Biochemist: This site mixes charged side chains with exposed aromatic rings and backbone groups available for hydrogen bonding, and an antibody has to accommodate them all. The target is a CpXC domain-containing protein from Chloroflexota: MIRVTCFRCRRRFELDPVWVGVELQRQRSRGKSPRHFQAHCPACRAINKISVDEMRKDLEAVSEAIAAALAQQEGAEPAPDSPQPSTAS

The starting binder is an antibody Fv: VH: EVQLLESGGGVVQPGGSLRLSCAASGFLIYYASMNWVRQAPGRGLEWVSAILAGVIDPYYADSVKGRFTISRDNSKNTLYLQMNSLRAEDTAVYYCAKEDSTRRGDIEILALRYWGQGTLVTVSS VL: DIVMTQSPLSLPVTPGEPASISCRSSQSLLDRYGYTQLDWYLQKPGQSPQLLIYLASNRASGVPDRFSGSGSGTDFTLKISRVEAEDVGVYYCMQDLQAPLTFGQGTRLEIK

Modelled complex:
């Protein structure tokens, strides 16, 4: 599990590393390679930036599940886009 | 076409339990941010619970925390609401709703774009 | 919790006339990116709620252009330029700036 402390409301929440790995691969397939992953806090909805390098071990631990989830998506209509990296304005 | 179909409502005594289901089609529930919203008869809308795409921790209204559990089964493309220790005040039509999730500028639209038709839960002694 | 307060709670309207519904939040709905996290829903008689307006002023797909939203900070308005019979129902504002998500009490729009 990828643990995050929300920068705004200070609540702790966890990200599904399989979901994160699938989304990072989708971004790479579109030619993107962001250094941070963006996720909404469930409590305050603020977008939190999480270093991709800091998640590396969590992602490696579920690499087979990521691969399986990617294989399943090749035959299915995808959901609306997941949260994407954004530039602050 | 996005569709949501709730089921599992009924009449139950106080202290009882029910599990609501929301069958989703036209999208994969794994990638969606999903909500339960309820409406007591003749009353307004009240948010109950959410599970966000990619986030493990669900979130609950204080009025249901500890009694209700939101979950999903990705293999059945179905959202659930397990309701325990039911009270008369839980009597309502329960809607599942999907967030829009499309991008507008540099943010994601969080508005509740798609709603099911609702399922009635009646808690009476 | 952010409290959402609507007025009026009941709004009888003559067909063809404009209508205006007010919503006020107990704190600013402006997020850190400059977006106002305020949505409007219509619940027609016997139906589920449907999204009308998101981010204070943007019409959802399929919503007629006679509907418009405006406002910022804590004060918001939904306007219908010419009310039609199909517009009857209860209108709710909702904030999605933070959980718990909270709705206004609703405004019942009726044809005179």
């Amino acid at each position: 599990m990828i643990r995050v402390t929300c920068f705004r409301c200070r609540r702790r929440f966890e990200l599904d590393p399989v979901w994160v790995g699938v989304e990072l691969q989708r971004q790479r397939s579109r030619g993107k390679s962001p250094r941070h992953f963006q996720a909404h806090c469930p409590a305050c909805r603020a977008i939190n930036k999480i270093s991709v390098d800091e998640m590396r071990k969590d992602l490696e631990a579920v690499s087979e599940a990521i691969a399986a989830a990617l294989a399943q998506q090749e035959g299915a209509e995808p959901a609306p886009d997941s949260p994407q990296p954004s530039t602050a304005s | 076409e996005v569709q949501l179909l709730e089921s599992g409502g009924g009449v139950v005594q106080p202290g009882g339990s029910l599990r609501l289901s929301c069958a989703a089609s036209g999208f994969l529930i794994y990638y969606a941010s999903m909500n339960w919203v309820r409406q007591a008869p003749g009353r307004g809308l009240e948010w109950v619970s959410a599970i966000l795409a990619g986030v493990i921790d669900p979130y609950y209204a204080d009025s249901v925390k500890g009694r209700f559990t939101i979950s999903r089964d990705n293999s059945k493309n179905t959202l659930y609401l397990q309701m325990n220790s039911l009270r008369a005040e839980d009597t309502a039509v329960y809607y599942c709703a999907k967030e829009d999730s499309t991008r507008r500028g540099d943010i994601e639209i969080l508005a509740l774009r798609y709603w099911g038709q609702g399922t009635l839960v009646t808690v009476s002694s | 919790d952010i409290v959402m307060t609507q007025s009026p709670l009941s709004l009888p309207v003559t067909p063809g006339e404009p209508a205006s519904i007010s919503c006020r939040s107990s704190q600013s709905l402006l997020d850190r990116y400059g977006y106002t996290q305020l949505d409007w829903y219509l619940q027609k008689p016997g139906q589920s709620p449907q999204l009308l307006i998101y981010l204070a002023s943007n019409r959802a797909s399929g919503v007629p252009d006679r509907f418009s939203g405006s406002g910022s900070g804590t004060d918001f308005t939904l306007k219908i330029s010419r009310v039609e019979a199909e517009d009857v129902g209860v209108y709710y504002c909702m904030q999605d700036l933070q959980a718990p998500l909270t709705f206004g009490q609703g405004t019942r729009l009726e044809i005179k």

Structural biologist: The structures are computed and every binding outcome is inferred from them, with nothing measured. Numbering is sequential along each chain and follows no antibody scheme. Binder residues are marked VH or VL, and unmarked residues are the target's.

Biochemist: VL Ala99, in CDR-L3, rests against Ala43, and their backbones share a hydrogen bond. What would you expect from VL A99L?

Structural biologist: Expect much weaker binding. The mutant has no reliable pose, so its contacts are unknown. A branched side chain may fit poorly where two backbones come so close. The starting design stays.

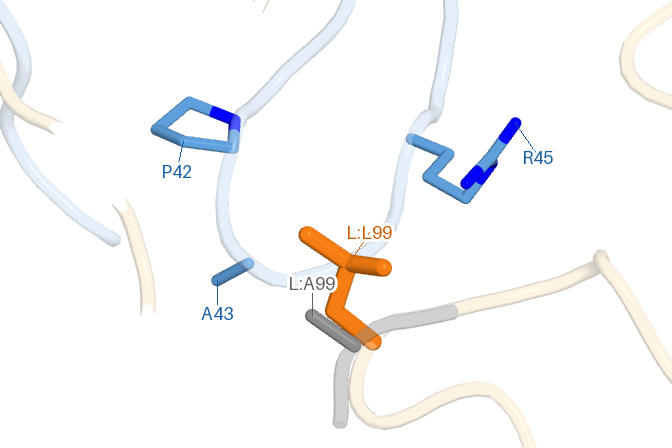
VL A99L near Pro42, Ala43 and Arg45, with the old side chain gray, the new one orange and target residues blue. In every panel, a dashed line is a polar contact in that particular model; a bond that most other predictions lack is treated as absent in the text.

Biochemist: VH Tyr30 in CDR-H1 contacts Trp19 and hydrogen-bonds to its backbone. In CDR-H2, VH Gly54 and VH Ile56 pair with the backbones of Asp16 and Glu14, the isoleucine also covering Met1 and Glu14 through Asp16. VL Leu97 grazes Arg8, Cys44 and Arg45. Does VH Y30T+G54K+I56L + VL L97Y hold on more tightly?

Structural biologist: Seemingly not; its predicted grip loosens drastically, and we keep the original. No dependable pose emerges. Disturbed backbone pairing in CDR-H2 is plausible, but any of the four mutations could be responsible.

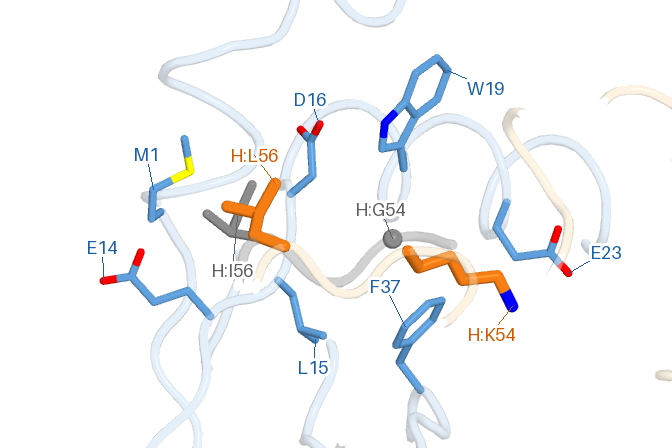
VH G54K+I56L beside target Met1, Glu14, Leu15, Asp16 and Trp19.

Biochemist: VH Asp106 has no steady partner, while VL Tyr33, VL Ala99 and VL Leu101 touch Ile47, Ala43 and Arg45, respectively. Is VH D106T + VL Y33F+A99Y+L101W better, worse or the same?

Structural biologist: Far worse in the prediction, so it is dropped. The binder cannot be placed with confidence. Two larger rings in CDR-L3 might crowd the target, though their effects aren't separated from the rest.

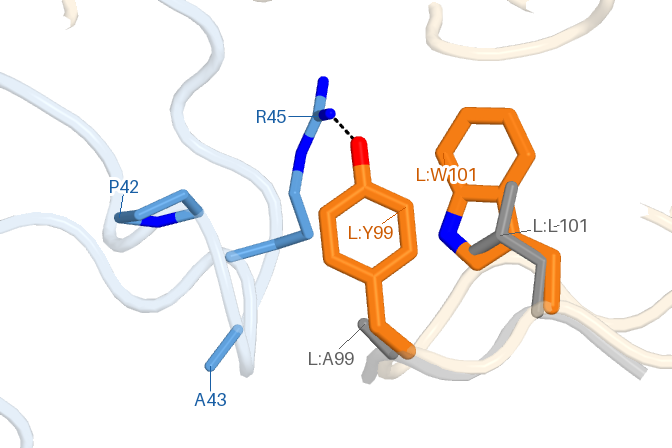
VL A99Y+L101W near target Pro42, Ala43 and Arg45.

Biochemist: Return to VH Tyr30 on Trp19 and VH Gly54 on the Asp16 backbone. How do you evaluate VH Y30F+G54N?

Structural biologist: As a much worse predicted binder, leaving the start in place. Again the pose is uncertain. Phenylalanine lacks tyrosine's hydrogen-bonding hydroxyl, and glycine may allow a turn or close approach that other residues hinder. Both mutants that alter these positions alter them together, so I can't divide the blame.

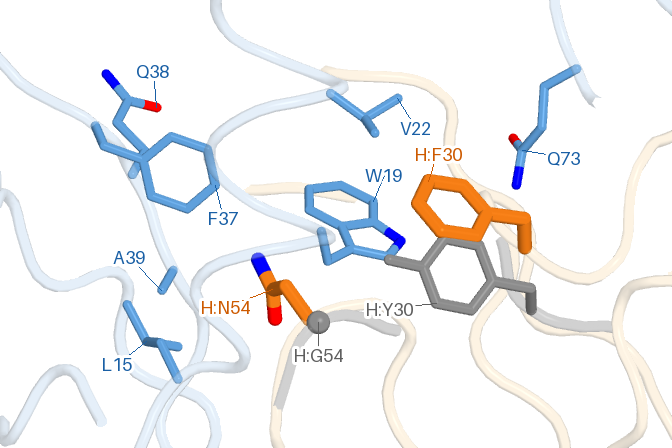
VH Y30F+G54N with target Leu15, Trp19, Val22 and Phe37.

Biochemist: VH Asp57 in CDR-H2 lies against Phe13 and hydrogen-bonds to the Glu14 backbone, close to that residue's negative charge. Briefly, VH D57N and binding?

Structural biologist: It improves predicted binding and gives the best design so far. The pose shifts, but asparagine keeps both contacts. An amide of nearly the same shape probably preserves the fit while relieving repulsion between two carboxylates.

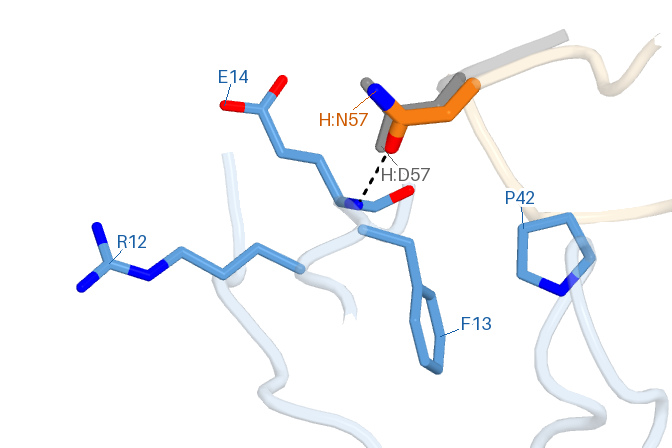
VH D57N beside target Arg12, Phe13, Glu14 and Pro42.

Biochemist: We carry that forward. In the same loop, VH Ala53 touches Trp19. Could VH A53L boost binding?

Structural biologist: No, it is predicted to reduce binding sharply, so alanine stays. Leucine still meets Trp19, while VH Arg103 gains contacts with Gln38 and VH Arg104 with Ala79. Those contacts don't explain the loss; perhaps the space beside the indole comfortably takes only a small group.

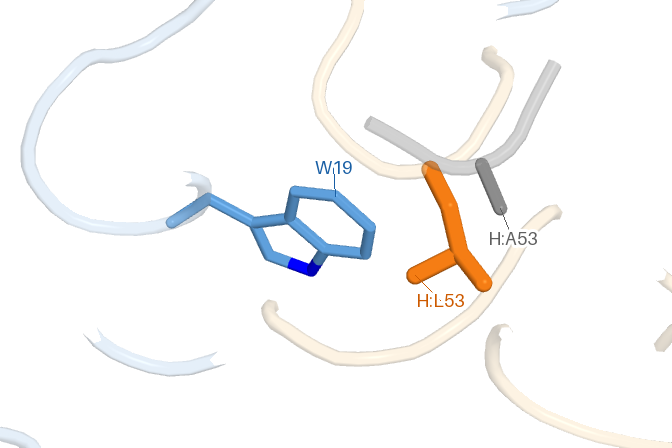
VH A53L next to target Trp19.

Biochemist: VH Ile107, in CDR-H3, only brushes Ile47. What would you expect from VH I107V?

Structural biologist: Expect roughly unchanged binding, and the mutation isn't kept. The pose moves and valine has no steady contact, which suggests that the missing carbon contributes little.

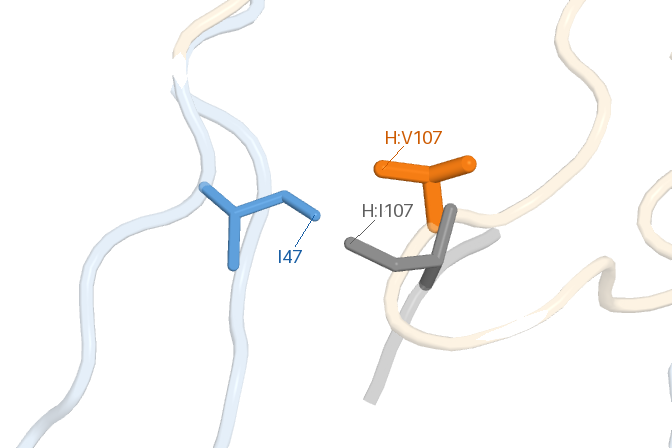
VH I107V near target Ile47.

Biochemist: VL Ala99 still has its packing and backbone bond with Ala43. Does VL A99Y, without its earlier companions, grip more tightly?

Structural biologist: Seemingly not; the modelled grip loosens, so we retain alanine. Tyrosine keeps the Ala43 contacts, reaches Pro42 and hydrogen-bonds to Arg45. But the pose shifts, and despite some gains elsewhere, VH Leu52 leaves His40 and VL Arg32 loses a bond to the Ile47 backbone. Accommodating the ring may cost more than its contacts return.

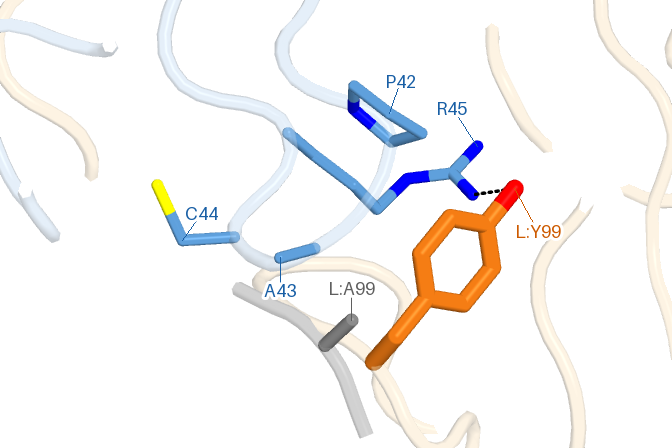
VL A99Y beside target Pro42, Ala43, Cys44 and Arg45.

Biochemist: VH Ile56 covers Met1 and Glu14 through Asp16, VH Asn57 touches Phe13, and both bond to the Glu14 backbone. Is VH I56W+N57E better, worse or the same as the best design so far?

Structural biologist: Predicted to be far worse, and set aside. There is no trustworthy pose. Glutamate would restore negative charge near Glu14, and tryptophan could pry the paired backbones apart, but neither cause is isolated.

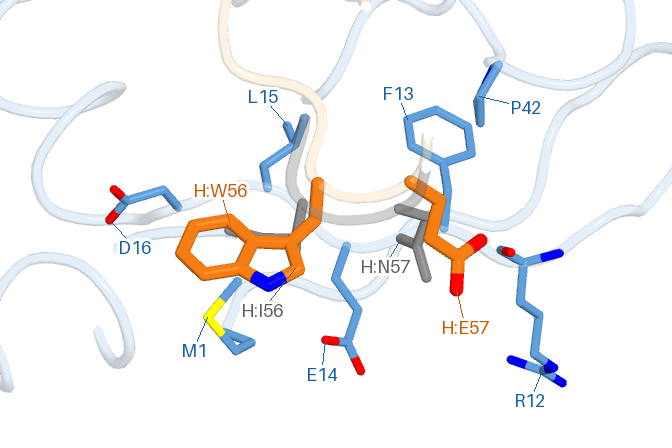
VH I56W+N57E with target Met1, Phe13, Glu14, Leu15 and Asp16.

Biochemist: With VL Ala99 on Ala43 as before, how do you rate VL A99L now that VH Asn57 is present?

Structural biologist: Again a much worse predicted binder, with no convincing pose, so alanine remains. The larger tyrosine does less harm, so size alone can't explain it. The position seems to prefer a small residue and to tolerate a flat ring better than leucine's branch.

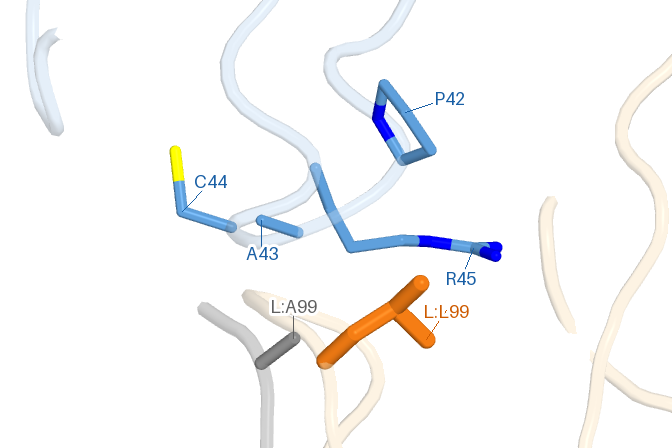
VL A99L near target Pro42, Ala43, Cys44 and Arg45.

Biochemist: In CDR-H3, VH Glu99 forms a salt bridge with Arg45, and VH Leu110 leans on His40. In brief, what does VH E99Y+L110Q do to binding?

Structural biologist: It impairs predicted binding and is not adopted. Tyrosine lies against Arg45 and hydrogen-bonds to it, while glutamine hardly reaches His40 or Arg45. In the shifted pose VL Asp96 picks up a salt bridge to Arg45, apparently too little to offset losing the original charge pair and the leucine packing.

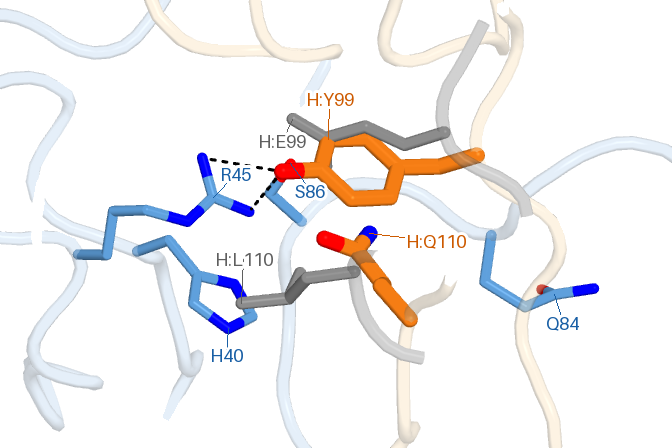
VH E99Y+L110Q with target His40, Arg45, Gln84 and Ser86.

Biochemist: VH Glu108 just skims His40, and VL Leu30 in CDR-L1 has no steady contact. Could VH E108I + VL L30V boost binding?

Structural biologist: Yes, it likely does by the prediction, and this becomes the best design so far. Neither new residue holds the target steadily, though the pose shifts and VH Tyr31 gains packing against Val22. The benefit may be indirect, and I can't assign it to either mutation.

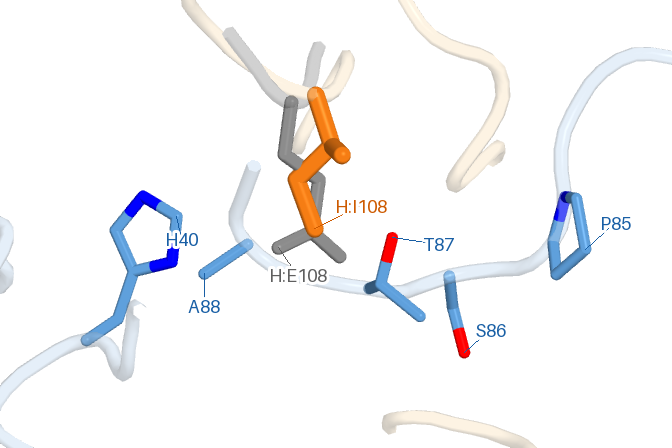
VH E108I with target His40 and Pro85 through Ala88.

Biochemist: VH Ala111, also in CDR-H3, has no regular partner on the target. What would you expect from adding VH A111Y?

Structural biologist: Expect stronger binding, probably, so it is carried forward. Tyrosine has no steady contact either, but the pose adjusts. The VH Ile108 backbone bonds to Gln38, VL Tyr33 bonds to the Ile47 backbone, and VL Asp96 packs against Arg45, while some contacts with Trp19, Val22 and Ile47 go. The ring may act by repositioning its loop.

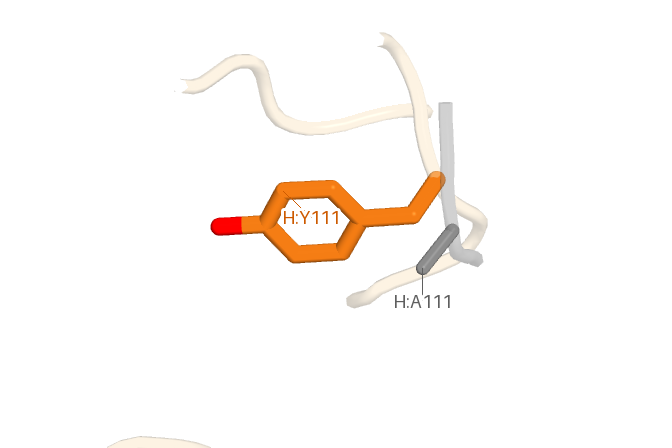
VH A111Y, with the old binder laid onto the new pose and no target residue close enough to draw.

Biochemist: VH Asp106 and VH Ile107 now graze Gln38 and Lys49, and the isoleucine also brushes Ile47. VH Arg113 has no steady contact, and VL Arg32 rests on Phe7. Does VH D106G+I107L+R113K + VL R32Y hold on more tightly?

Structural biologist: Seemingly yes; the prediction makes it the best design so far. The VH Gly106 backbone bonds to Gln38 and VL Tyr32 meets Phe7, while VH Leu107 stays peripheral and VH Lys113 unengaged. New hydrogen bonds join the VH Ile108 backbone to His40 and the VL Ala99 backbone to Ala43, and VL Leu97 settles against Arg8. Glycine may let CDR-H3 lie along the target strand, and tyrosine may suit the aromatic Phe7, but the gain belongs to the set.

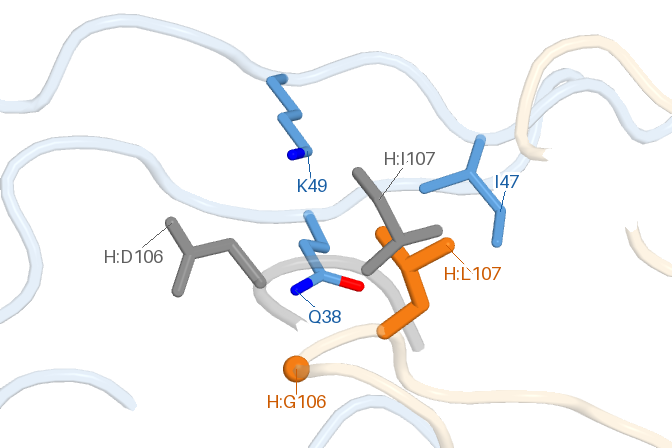
VH D106G+I107L beside target Gln38, Ile47 and Lys49.

Biochemist: VH Arg103 in CDR-H3 sits near Lys32, and both are positive. Is VH R103T better, worse or the same?

Structural biologist: About the same, as computed, so arginine stays. The pose shifts and threonine finds no steady partner. Repulsion between those long, flexible side chains may cost little to begin with.

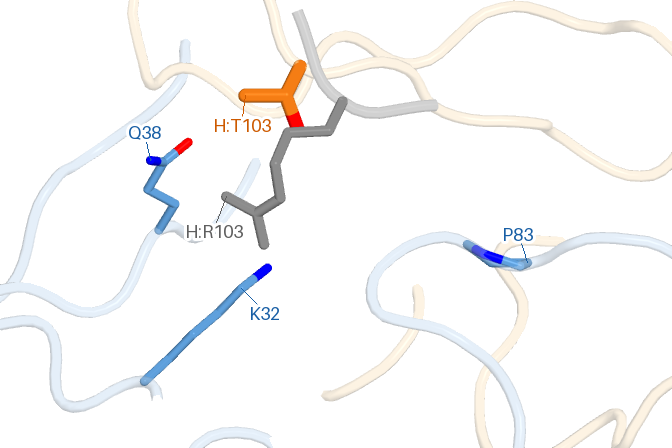
VH R103T near target Lys32, Gln38 and Pro83.

Biochemist: VH Ala32 has no steady contact, VH Leu52 covers His40 and Pro42, VH Ala53 touches Trp19, and VL Tyr32 touches Phe7. How do you evaluate VH A32K+L52Y+A53Y + VL Y32F?

Structural biologist: As a far worse predicted binder, which is discarded. VH Tyr52 keeps Pro42 but trades His40 for Arg45, and VH Lys32 grazes Ala79 and Pro80. VH Tyr53 and VL Phe32 keep the old partners. Crowding beside Trp19 would agree with VH A53L, although the contacts don't establish a cause.

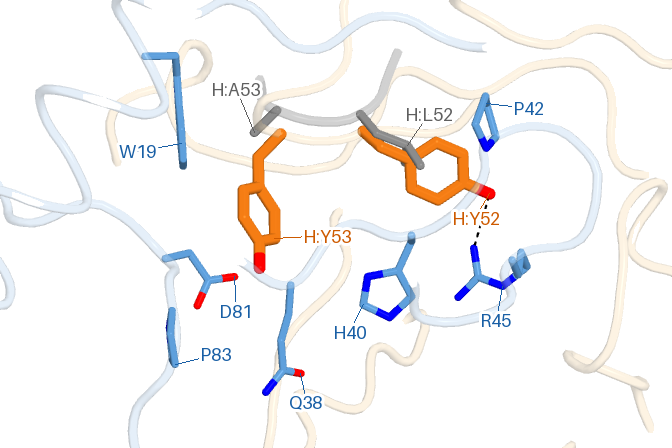
VH L52Y+A53Y with target Trp19, His40, Pro42 and Arg45.

Biochemist: Which design comes out best overall?

Structural biologist: The one carrying VH D57N+D106G+I107L+E108I+A111Y+R113K + VL L30V+R32Y. It is predicted to bind far better than the start, with a confidently modelled interface. Its sequence is: VH: EVQLLESGGGVVQPGGSLRLSCAASGFLIYYASMNWVRQAPGRGLEWVSAILAGVINPYYADSVKGRFTISRDNSKNTLYLQMNSLRAEDTAVYYCAKEDSTRRGGLIILYLKYWGQGTLVTVSS VL: DIVMTQSPLSLPVTPGEPASISCRSSQSLVDYYGYTQLDWYLQKPGQSPQLLIYLASNRASGVPDRFSGSGSGTDFTLKISRVEAEDVGVYYCMQDLQAPLTFGQGTRLEIK

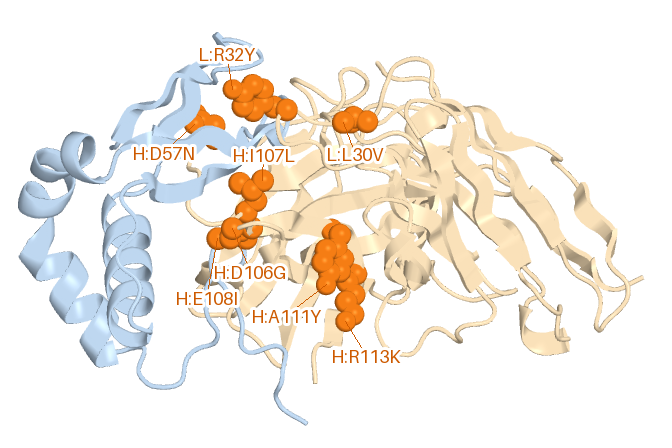
The whole final complex, with the target pale blue, the binder pale orange and side chains that differ from the start as orange spheres.

Biochemist: So what does this target want from a binder?

Structural biologist: The predictions favor close backbone contact: VH Gly54 and VH Ile56 with Asp16 and Glu14, VH Gly106 and VH Ile108 along Gln38 and His40, and VL Ala99 with Ala43. Around those bonds, they favor neutral VH Asn57 near Glu14, leucines at VH 52 and 110 against His40, and acidic VH Glu99 and VL Asp96 at Arg45. Tyrosines at VH 30 and 31 cover Trp19 and Val22, those at VL 32 and 33 cover Phe7 and Ile47, and VH Tyr111 seems to help indirectly.

They argue against negative charge at VH 57 and against enlarging the alanines at VH 53 and VL 99. Less certainly, since those mutations come in groups, they also discourage replacing VH Gly54 or VH Ile56, or giving up the VH Glu99 salt bridge and VH Leu110 packing.